# Editing a nanobody against a phage baseplate assembly protein

The nanobody in this study covers a helix and the neighbouring strand edge of a phage baseplate assembly protein from Gammaproteobacteria. The helix is largely hydrophobic, with charged residues toward one end. All structures and binding outcomes here are computed predictions, and none has been measured in the lab.

Target sequence: MSSASGAAVEGESHLKQSIEDILLTPVGSRLMRREYGSALFSLLDQPDNEVTRLRLISAAVIALWKWEPRITPTQITFESVAQGARTMTISAQRSDSLSAITTDITI

Starting nanobody: QVQLVESGGGLVQVGGSLRLSCVVSGSVFDIEAMGWYRQAPGKRREMVADIIILGVPIYAGSVKGRFTISRDNAKKTSYLQMNNVKPEDTGVYYCRLLSSGDYWGQGTQVTVSS

Predicted starting complex, target first:
């Protein structure tokens, strides 16, 4: 019989993978679900400023709200790293439990 | 036409609390974010907190766990609850509204003293 703790870890891992897949899949790139994904990529050619950062974060939240109903984003921290890389830390509460999930997405 | 009016600034003791409010007047289309930024003497203006269209808050790391941003969309008002304030929180706090335009208030002074 599978360990319950092992199943819980895999469930959290699958949620993090789903979050990453949603955010890193451009809208329109899936033949069966053209609405699936995020608009992040349409913003990547914009100037790197605080307005573009807010719009990137908003695009991420909208995509997760649409496509990952098992979580509710609770907080987002955004850090710019060297060489134009950007890291978004997403904190969310699972809809089916009190547990929190936190994941980092590098863009 | 669009005006942002901040209130609630002032003097607060280290470890104390302060609540800032920002009311938006005028015609505003499609609010993307309402938030708070601050500028300490000799430093660049920095984001403190923003709240976006689905009510999700965004915080600077330096204020996470101490400050809480909220928004009342019906009143077009943003609130910043500042708890456990530190000397580093001293500065001019600006309300910002991102919509079809990018609007800023005139700022309100927050001074943290011992």

Residues are numbered sequentially along each chain, without an antibody numbering scheme. Of the binder's three recognition loops, CDR2 lies across the target's helix, from Leu54 to Trp65, and its strand, from Pro73 to Ile76. CDR1 meets target Arg55, while CDR3 meets target Glu50 and Val51. Each variant is built on the running best, initially the starting nanobody, and compared with it.

## 1. p.Val56Asn and p.Leu98Ile

Together, p.Val56Asn and p.Leu98Ile are predicted to be very harmful, and neither is kept. Beforehand, binder Val56 in CDR2 nestles among target Val61, Pro73 and Ile76, and binder Leu98 in CDR3 rests on target Val51. The variant has no reliable bound structure. Burying a polar amide among hydrophobic groups may be costly, although the edits cannot be separated here.

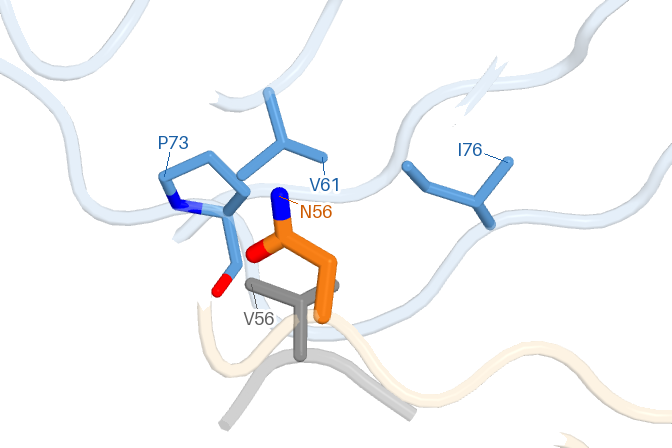
The p.Val56Asn edit laid onto the earlier pose by target Val61, Pro73 and Ile76, with the old side chain gray, the new one orange and target residues blue. Throughout, dashed lines are the polar contacts of just the one model drawn; some don't hold up in repeat predictions, and the text doesn't count them.

## 2. p.Phe29Ser and p.Tyr59Leu

The pairing of p.Phe29Ser with p.Tyr59Leu is predicted to be helpful and becomes the running best. Binder position 29 in CDR1 makes no lasting target contact with either residue. In CDR2, Leu59 touches target Gln75 as tyrosine does, and adds backbone hydrogen bonds to target Ile76 and Phe78. Better pairing with the strand could explain the gain, but a contribution from Ser29 remains possible.

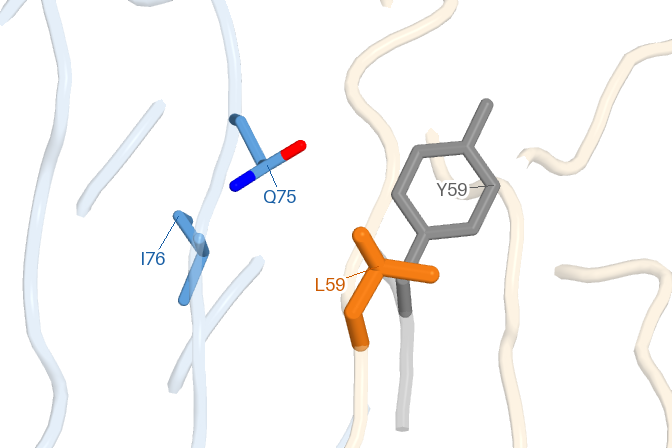
The p.Tyr59Leu edit beside target Gln75 and Ile76.

## 3. p.Leu54Asn and p.Val56Ile

Combining p.Leu54Asn and p.Val56Ile is predicted to be severely harmful, so both are dropped. In the running best, binder Leu54 lies against target Val61 and Trp65, and binder Val56 against target Val61, Gln75 and Ile76. The variant cannot be placed with confidence. Asparagine may cover the hydrophobic helix poorly, isoleucine may crowd its neighbours, or both.

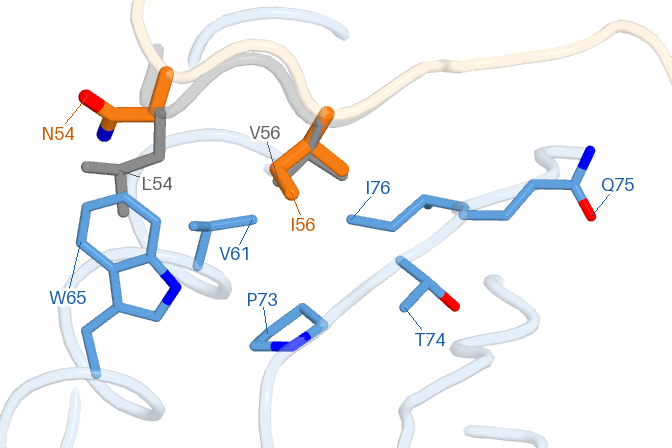
The p.Leu54Asn and p.Val56Ile edits near target Val61, Trp65 and Pro73 through Ile76.

## 4. p.Glu32Asp and p.Leu59Asn

This variant carries p.Glu32Asp and p.Leu59Asn, is predicted to be very harmful, and is discarded. Binder Glu32 in CDR1 normally forms a salt bridge with target Arg55, while binder Leu59 lines the target strand. No dependable pose emerges after the edits. Aspartate retains the charge with less reach, and asparagine is less suited to strands than leucine, so either could be responsible.

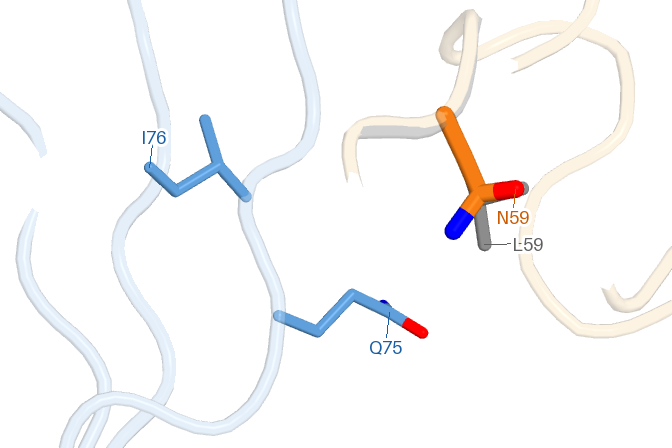
The p.Leu59Asn edit laid onto the earlier pose, with target Gln75 and Ile76.

## 5. p.Arg96His

The CDR3 edit p.Arg96His is predicted to be harmless, leaving the running best unchanged. Binder Arg96 forms a salt bridge with target Glu50, whereas histidine only grazes target Leu54. Packing shifts elsewhere, with binder Ala33 and Leu98 now reaching target Leu54. The bridge appears dispensable, or the new packing offsets its loss.

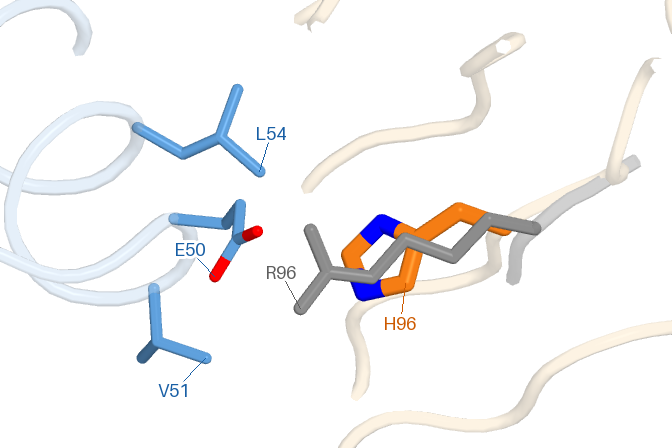
The p.Arg96His edit near target Glu50, Val51 and Leu54.

## 6. p.Pro57Leu

In CDR2, p.Pro57Leu is predicted to be helpful and is carried forward. Binder Pro57 rests against target Thr74 and Gln75 and bonds to the backbone of target Ile76. Leucine gives up that packing but keeps the hydrogen bond and adds another to the backbone of target Thr74. Proline lacks a backbone NH, so replacing it plausibly supplies a donor that the strand edge can use.

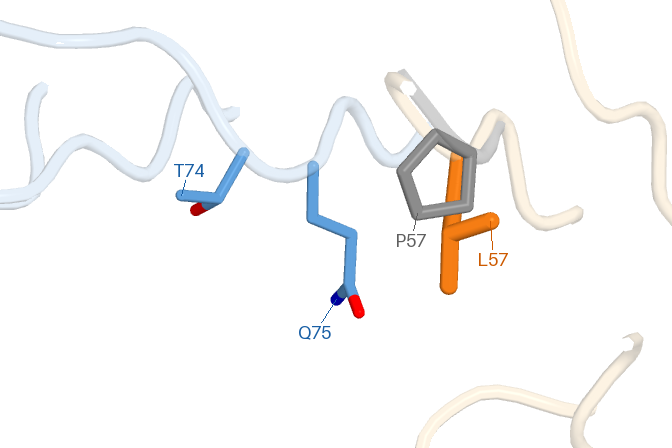
The p.Pro57Leu edit alongside target Thr74 and Gln75.

## 7. p.Glu32Asn

The prediction for p.Glu32Asn is that it is harmful, so glutamate stays. Binder Glu32 pairs with target Arg55, but asparagine finds no consistent partner. A shorter, neutral side chain probably lacks both the reach and the attraction to hold the arginine.

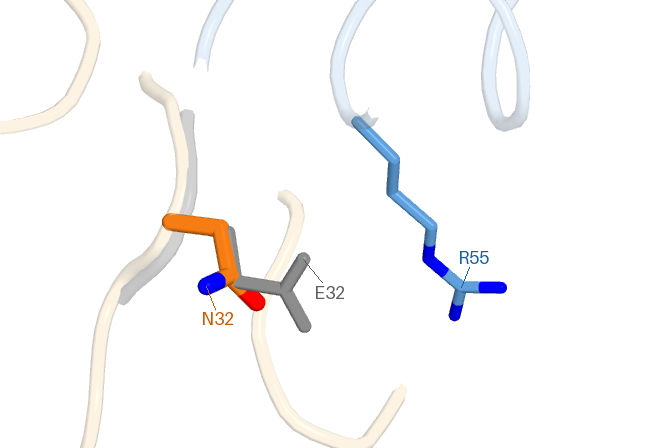
The p.Glu32Asn edit with target Arg55.

## 8. p.Leu98Phe

Introducing p.Leu98Phe is predicted to be harmful, and leucine is retained. Binder Leu98 touches target Val51 and Leu54, while phenylalanine keeps only Val51. Across the interface, binder Leu59 and Gly61 lose their backbone bonds to target Phe78. Although some packing is gained elsewhere, the bulky ring may nudge the binder away from that end of the strand.

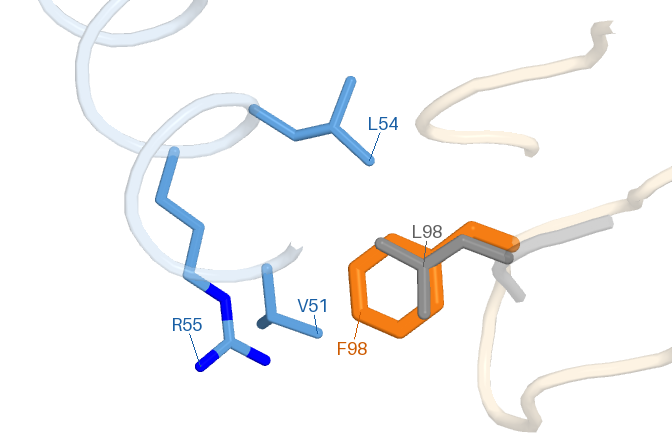
The p.Leu98Phe edit near target Val51, Leu54 and Arg55.

## 9. p.Glu32Arg

Reversing a charge with p.Glu32Arg is predicted to be harmful, and the edit is dropped. The salt bridge to target Arg55 disappears with nothing stable in its place, and binder Leu98 loses touch with target Leu54. Repulsion may contribute, but neutral asparagine also does worse here, which suggests that the missing bridge is the common cost.

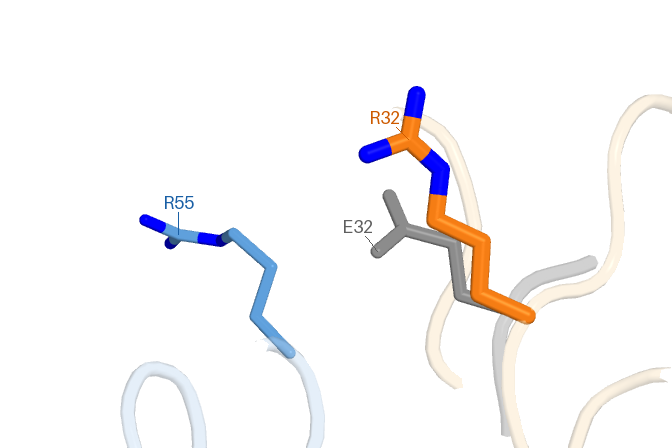
The p.Glu32Arg edit with target Arg55.

## 10. p.Asp50Pro and p.Asp102Glu

Made together, p.Asp50Pro and p.Asp102Glu are predicted to be highly harmful, and neither survives. Binder Asp50 sits against target Leu54, and binder Asp102 only brushes target Val51. The variant yields no trustworthy pose. Proline could distort the backbone at the start of CDR2, though this variant does not isolate it.

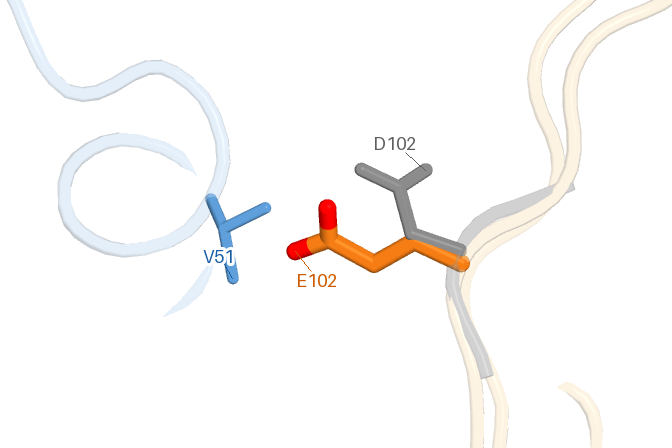
The p.Asp102Glu edit laid onto the earlier pose, with target Val51.

## 11. p.Leu59Ala and p.Ser99Lys

The edits p.Leu59Ala and p.Ser99Lys are jointly predicted to be very harmful and are left behind. Binder Ala59 scarcely reaches target Gln75 and lacks leucine's backbone bonds to target Ile76 and Phe78. Binder Gly61 also loses its bond to Phe78. Binder position 99 grazes target Arg55 both before and after. The strand pairing seems to loosen, perhaps because alanine supports it poorly, or because lysine brings positive charge near the arginine.

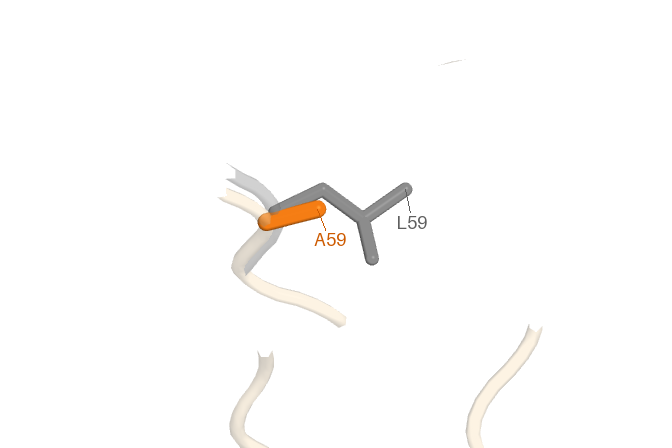
The p.Leu59Ala edit, with the old binder laid onto the new pose.

## 12. p.Ile58Leu

Swapping isomers with p.Ile58Leu is predicted to be helpful, giving a new running best. Binder Ile58 contacts target Ile57 and Phe78, and leucine adds target Ile76. Meanwhile, binder Val56 trades target Ile76 for Gln75, and binder Asp50 leaves target Leu54. Moving the side chain's branch farther from the backbone probably improves the fit between helix and strand.

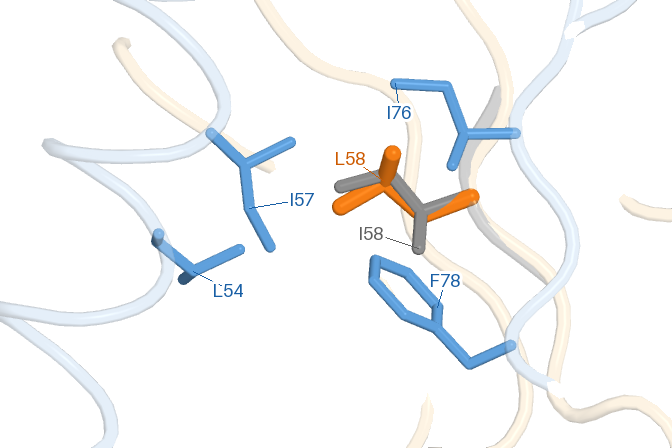
The p.Ile58Leu edit among target Leu54, Ile57, Ile76 and Phe78.

## 13. p.Ile52Thr

On its own, p.Ile52Thr is predicted to be severely harmful, so isoleucine remains. Binder Ile52 in CDR2 makes only glancing contact with target Leu54, Ile57, Ser58 and Val61, yet with threonine there is no reliable pose. Such light contacts do not explain the size of the loss. Isoleucine may support the loop's shape or keep water from this mostly hydrophobic patch.

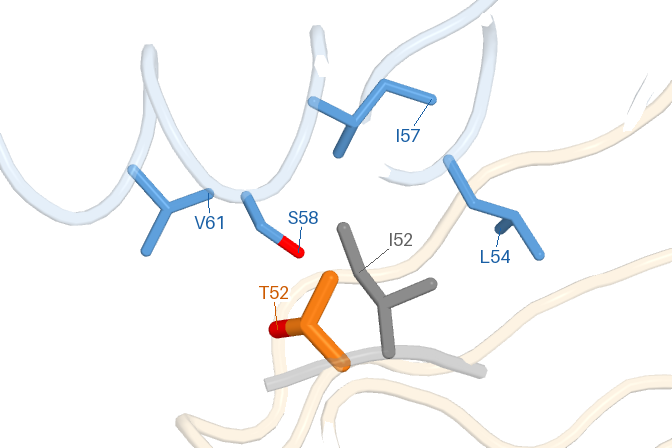
The p.Ile52Thr edit near target Leu54, Ile57, Ser58 and Val61.

## 14. p.Ile52Val and p.Leu57Lys

With p.Ile52Val and p.Leu57Lys, the predicted effect is very harmful, and the running best stands. Binder Val52 settles against target Ile57, which isoleucine only skims. Binder Lys57 keeps the backbone bonds to target Thr74 and Ile76 but loses leucine's current contact with target Gln75. Other packing is both gained and lost, so the contacts neither explain the drop nor single out an edit.

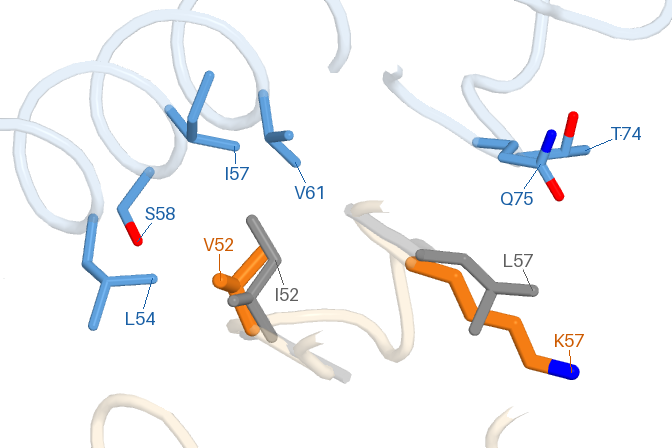
The p.Ile52Val and p.Leu57Lys edits with target Leu54, Ile57, Val61, Thr74 and Gln75.

## 15. p.Asp102Arg

In CDR3, p.Asp102Arg is predicted to be neutral and is not adopted. Binder Asp102 hardly meets target Val51, whereas arginine lies against it and forms a salt bridge with target Glu50. The cost of ordering a long side chain and displacing its water may cancel the added attraction.

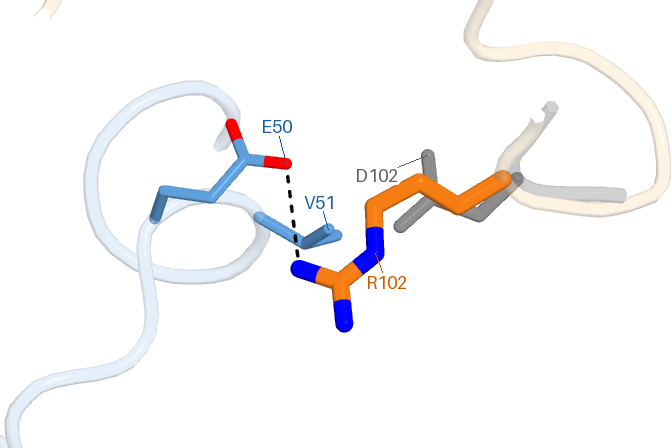
The p.Asp102Arg edit beside target Glu50 and Val51.

## 16. p.Val56Ser

The single edit p.Val56Ser is predicted to be very harmful and is rejected. Binder Val56 spans target Val61 on the helix and Pro73, Thr74 and Gln75 on the strand. With serine, the binder's placement becomes uncertain. A small polar side chain probably fills this junction poorly, and the earlier asparagine and isoleucine variants are also consistent with a preference for valine.

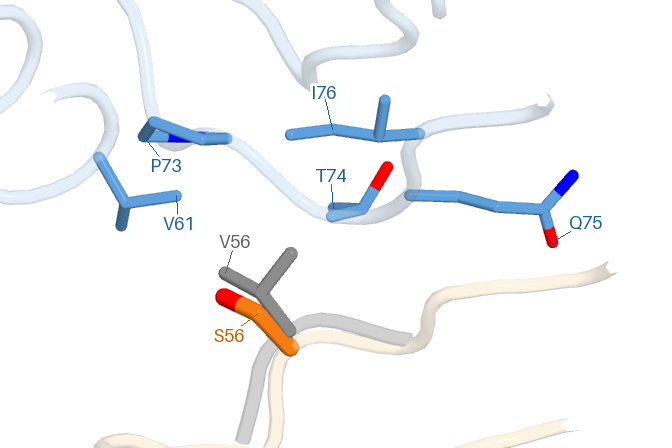
The p.Val56Ser edit laid onto the earlier pose, with target Val61 and Pro73 through Ile76.

## 17. p.Leu57Val

Shortening a side chain with p.Leu57Val is predicted to be harmless, and leucine stays. Both residues bond to the backbone of target Thr74 and Ile76 and touch target Gln75, although binder Leu59 loses its own Gln75 contact. This supports the idea that binder position 57 works largely through its backbone.

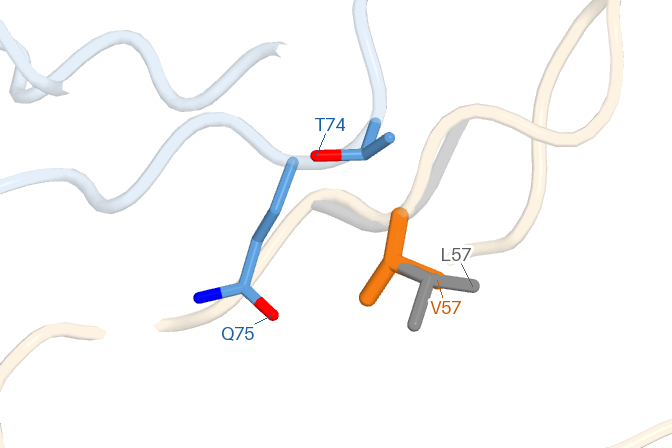
The p.Leu57Val edit alongside target Thr74 and Gln75.

## 18. p.Ala33Phe

The CDR1 edit p.Ala33Phe is predicted to make little difference and is not kept. Binder Ala33 just brushes target Leu54, while phenylalanine leans on target Leu54 and Arg55. Binder Arg96 also gains a salt bridge to target Glu50. There seems to be room for a ring, but the extra contacts bring no clear benefit.

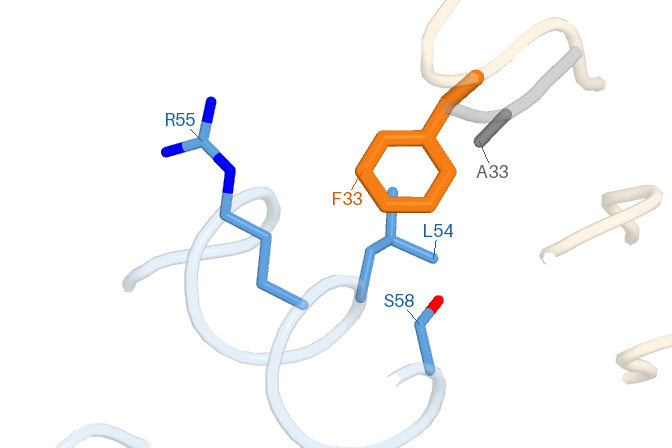
The p.Ala33Phe edit near target Leu54, Arg55 and Ser58.

## 19. p.Gly55Phe

Adding a ring with p.Gly55Phe is predicted to be highly harmful, so glycine is retained. Binder Gly55 in CDR2 only skims target Thr74, and the variant has no dependable pose. Glycine may permit a tight turn that phenylalanine resists, or the ring may simply lack room.

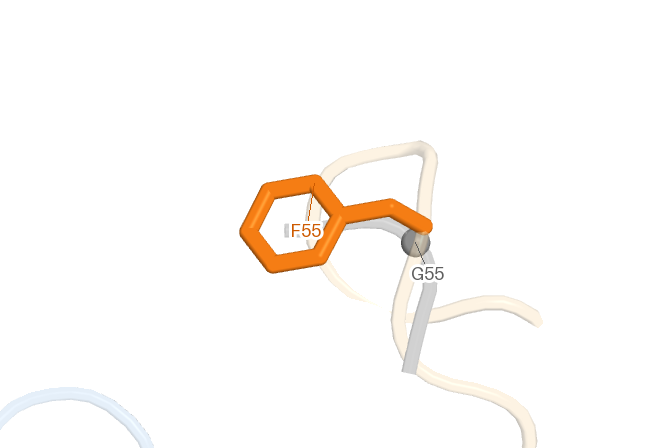
The p.Gly55Phe edit laid onto the earlier pose.

## What this target wants from a binder

The overall best is variant 12, which carries p.Phe29Ser, p.Pro57Leu, p.Ile58Leu and p.Tyr59Leu. It is predicted to be far better than the start, with moderate confidence in its modelled interface.

Final nanobody: QVQLVESGGGLVQVGGSLRLSCVVSGSVSDIEAMGWYRQAPGKRREMVADIIILGVLLLAGSVKGRFTISRDNAKKTSYLQMNNVKPEDTGVYYCRLLSSGDYWGQGTQVTVSS

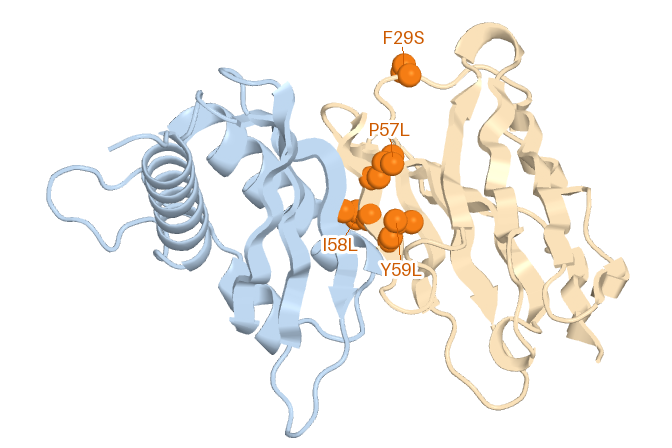
The final complex, with the target pale blue, the binder pale orange and side chains that differ from the start as orange spheres.

The predictions favor a binder whose backbone pairs with the target strand, using binder positions 57, 59 and 61 to engage target Thr74, Ile76 and Phe78. Leucine or valine suits binder position 57, where proline is best avoided. Leucine is preferred at 58, between helix and strand, and also appears to suit 59, although that position only changes alongside others.

Over the hydrophobic helix, they favor keeping binder Ile52 and Val56, with glycine at 55. Binder Ile53 and Leu54 cover the helix toward target Trp65, though neither is tested alone. At the charged end, they favor binder Glu32 opposite target Arg55, and leucine over phenylalanine at binder position 98, beside target Val51.

Salt bridges to target Glu50 and extra bulk at binder position 33 offer little predicted gain. The clearest things to avoid in the binder are small polar residues at 52 or 56, a bulky residue at 55, and loss of the negative charge at 32.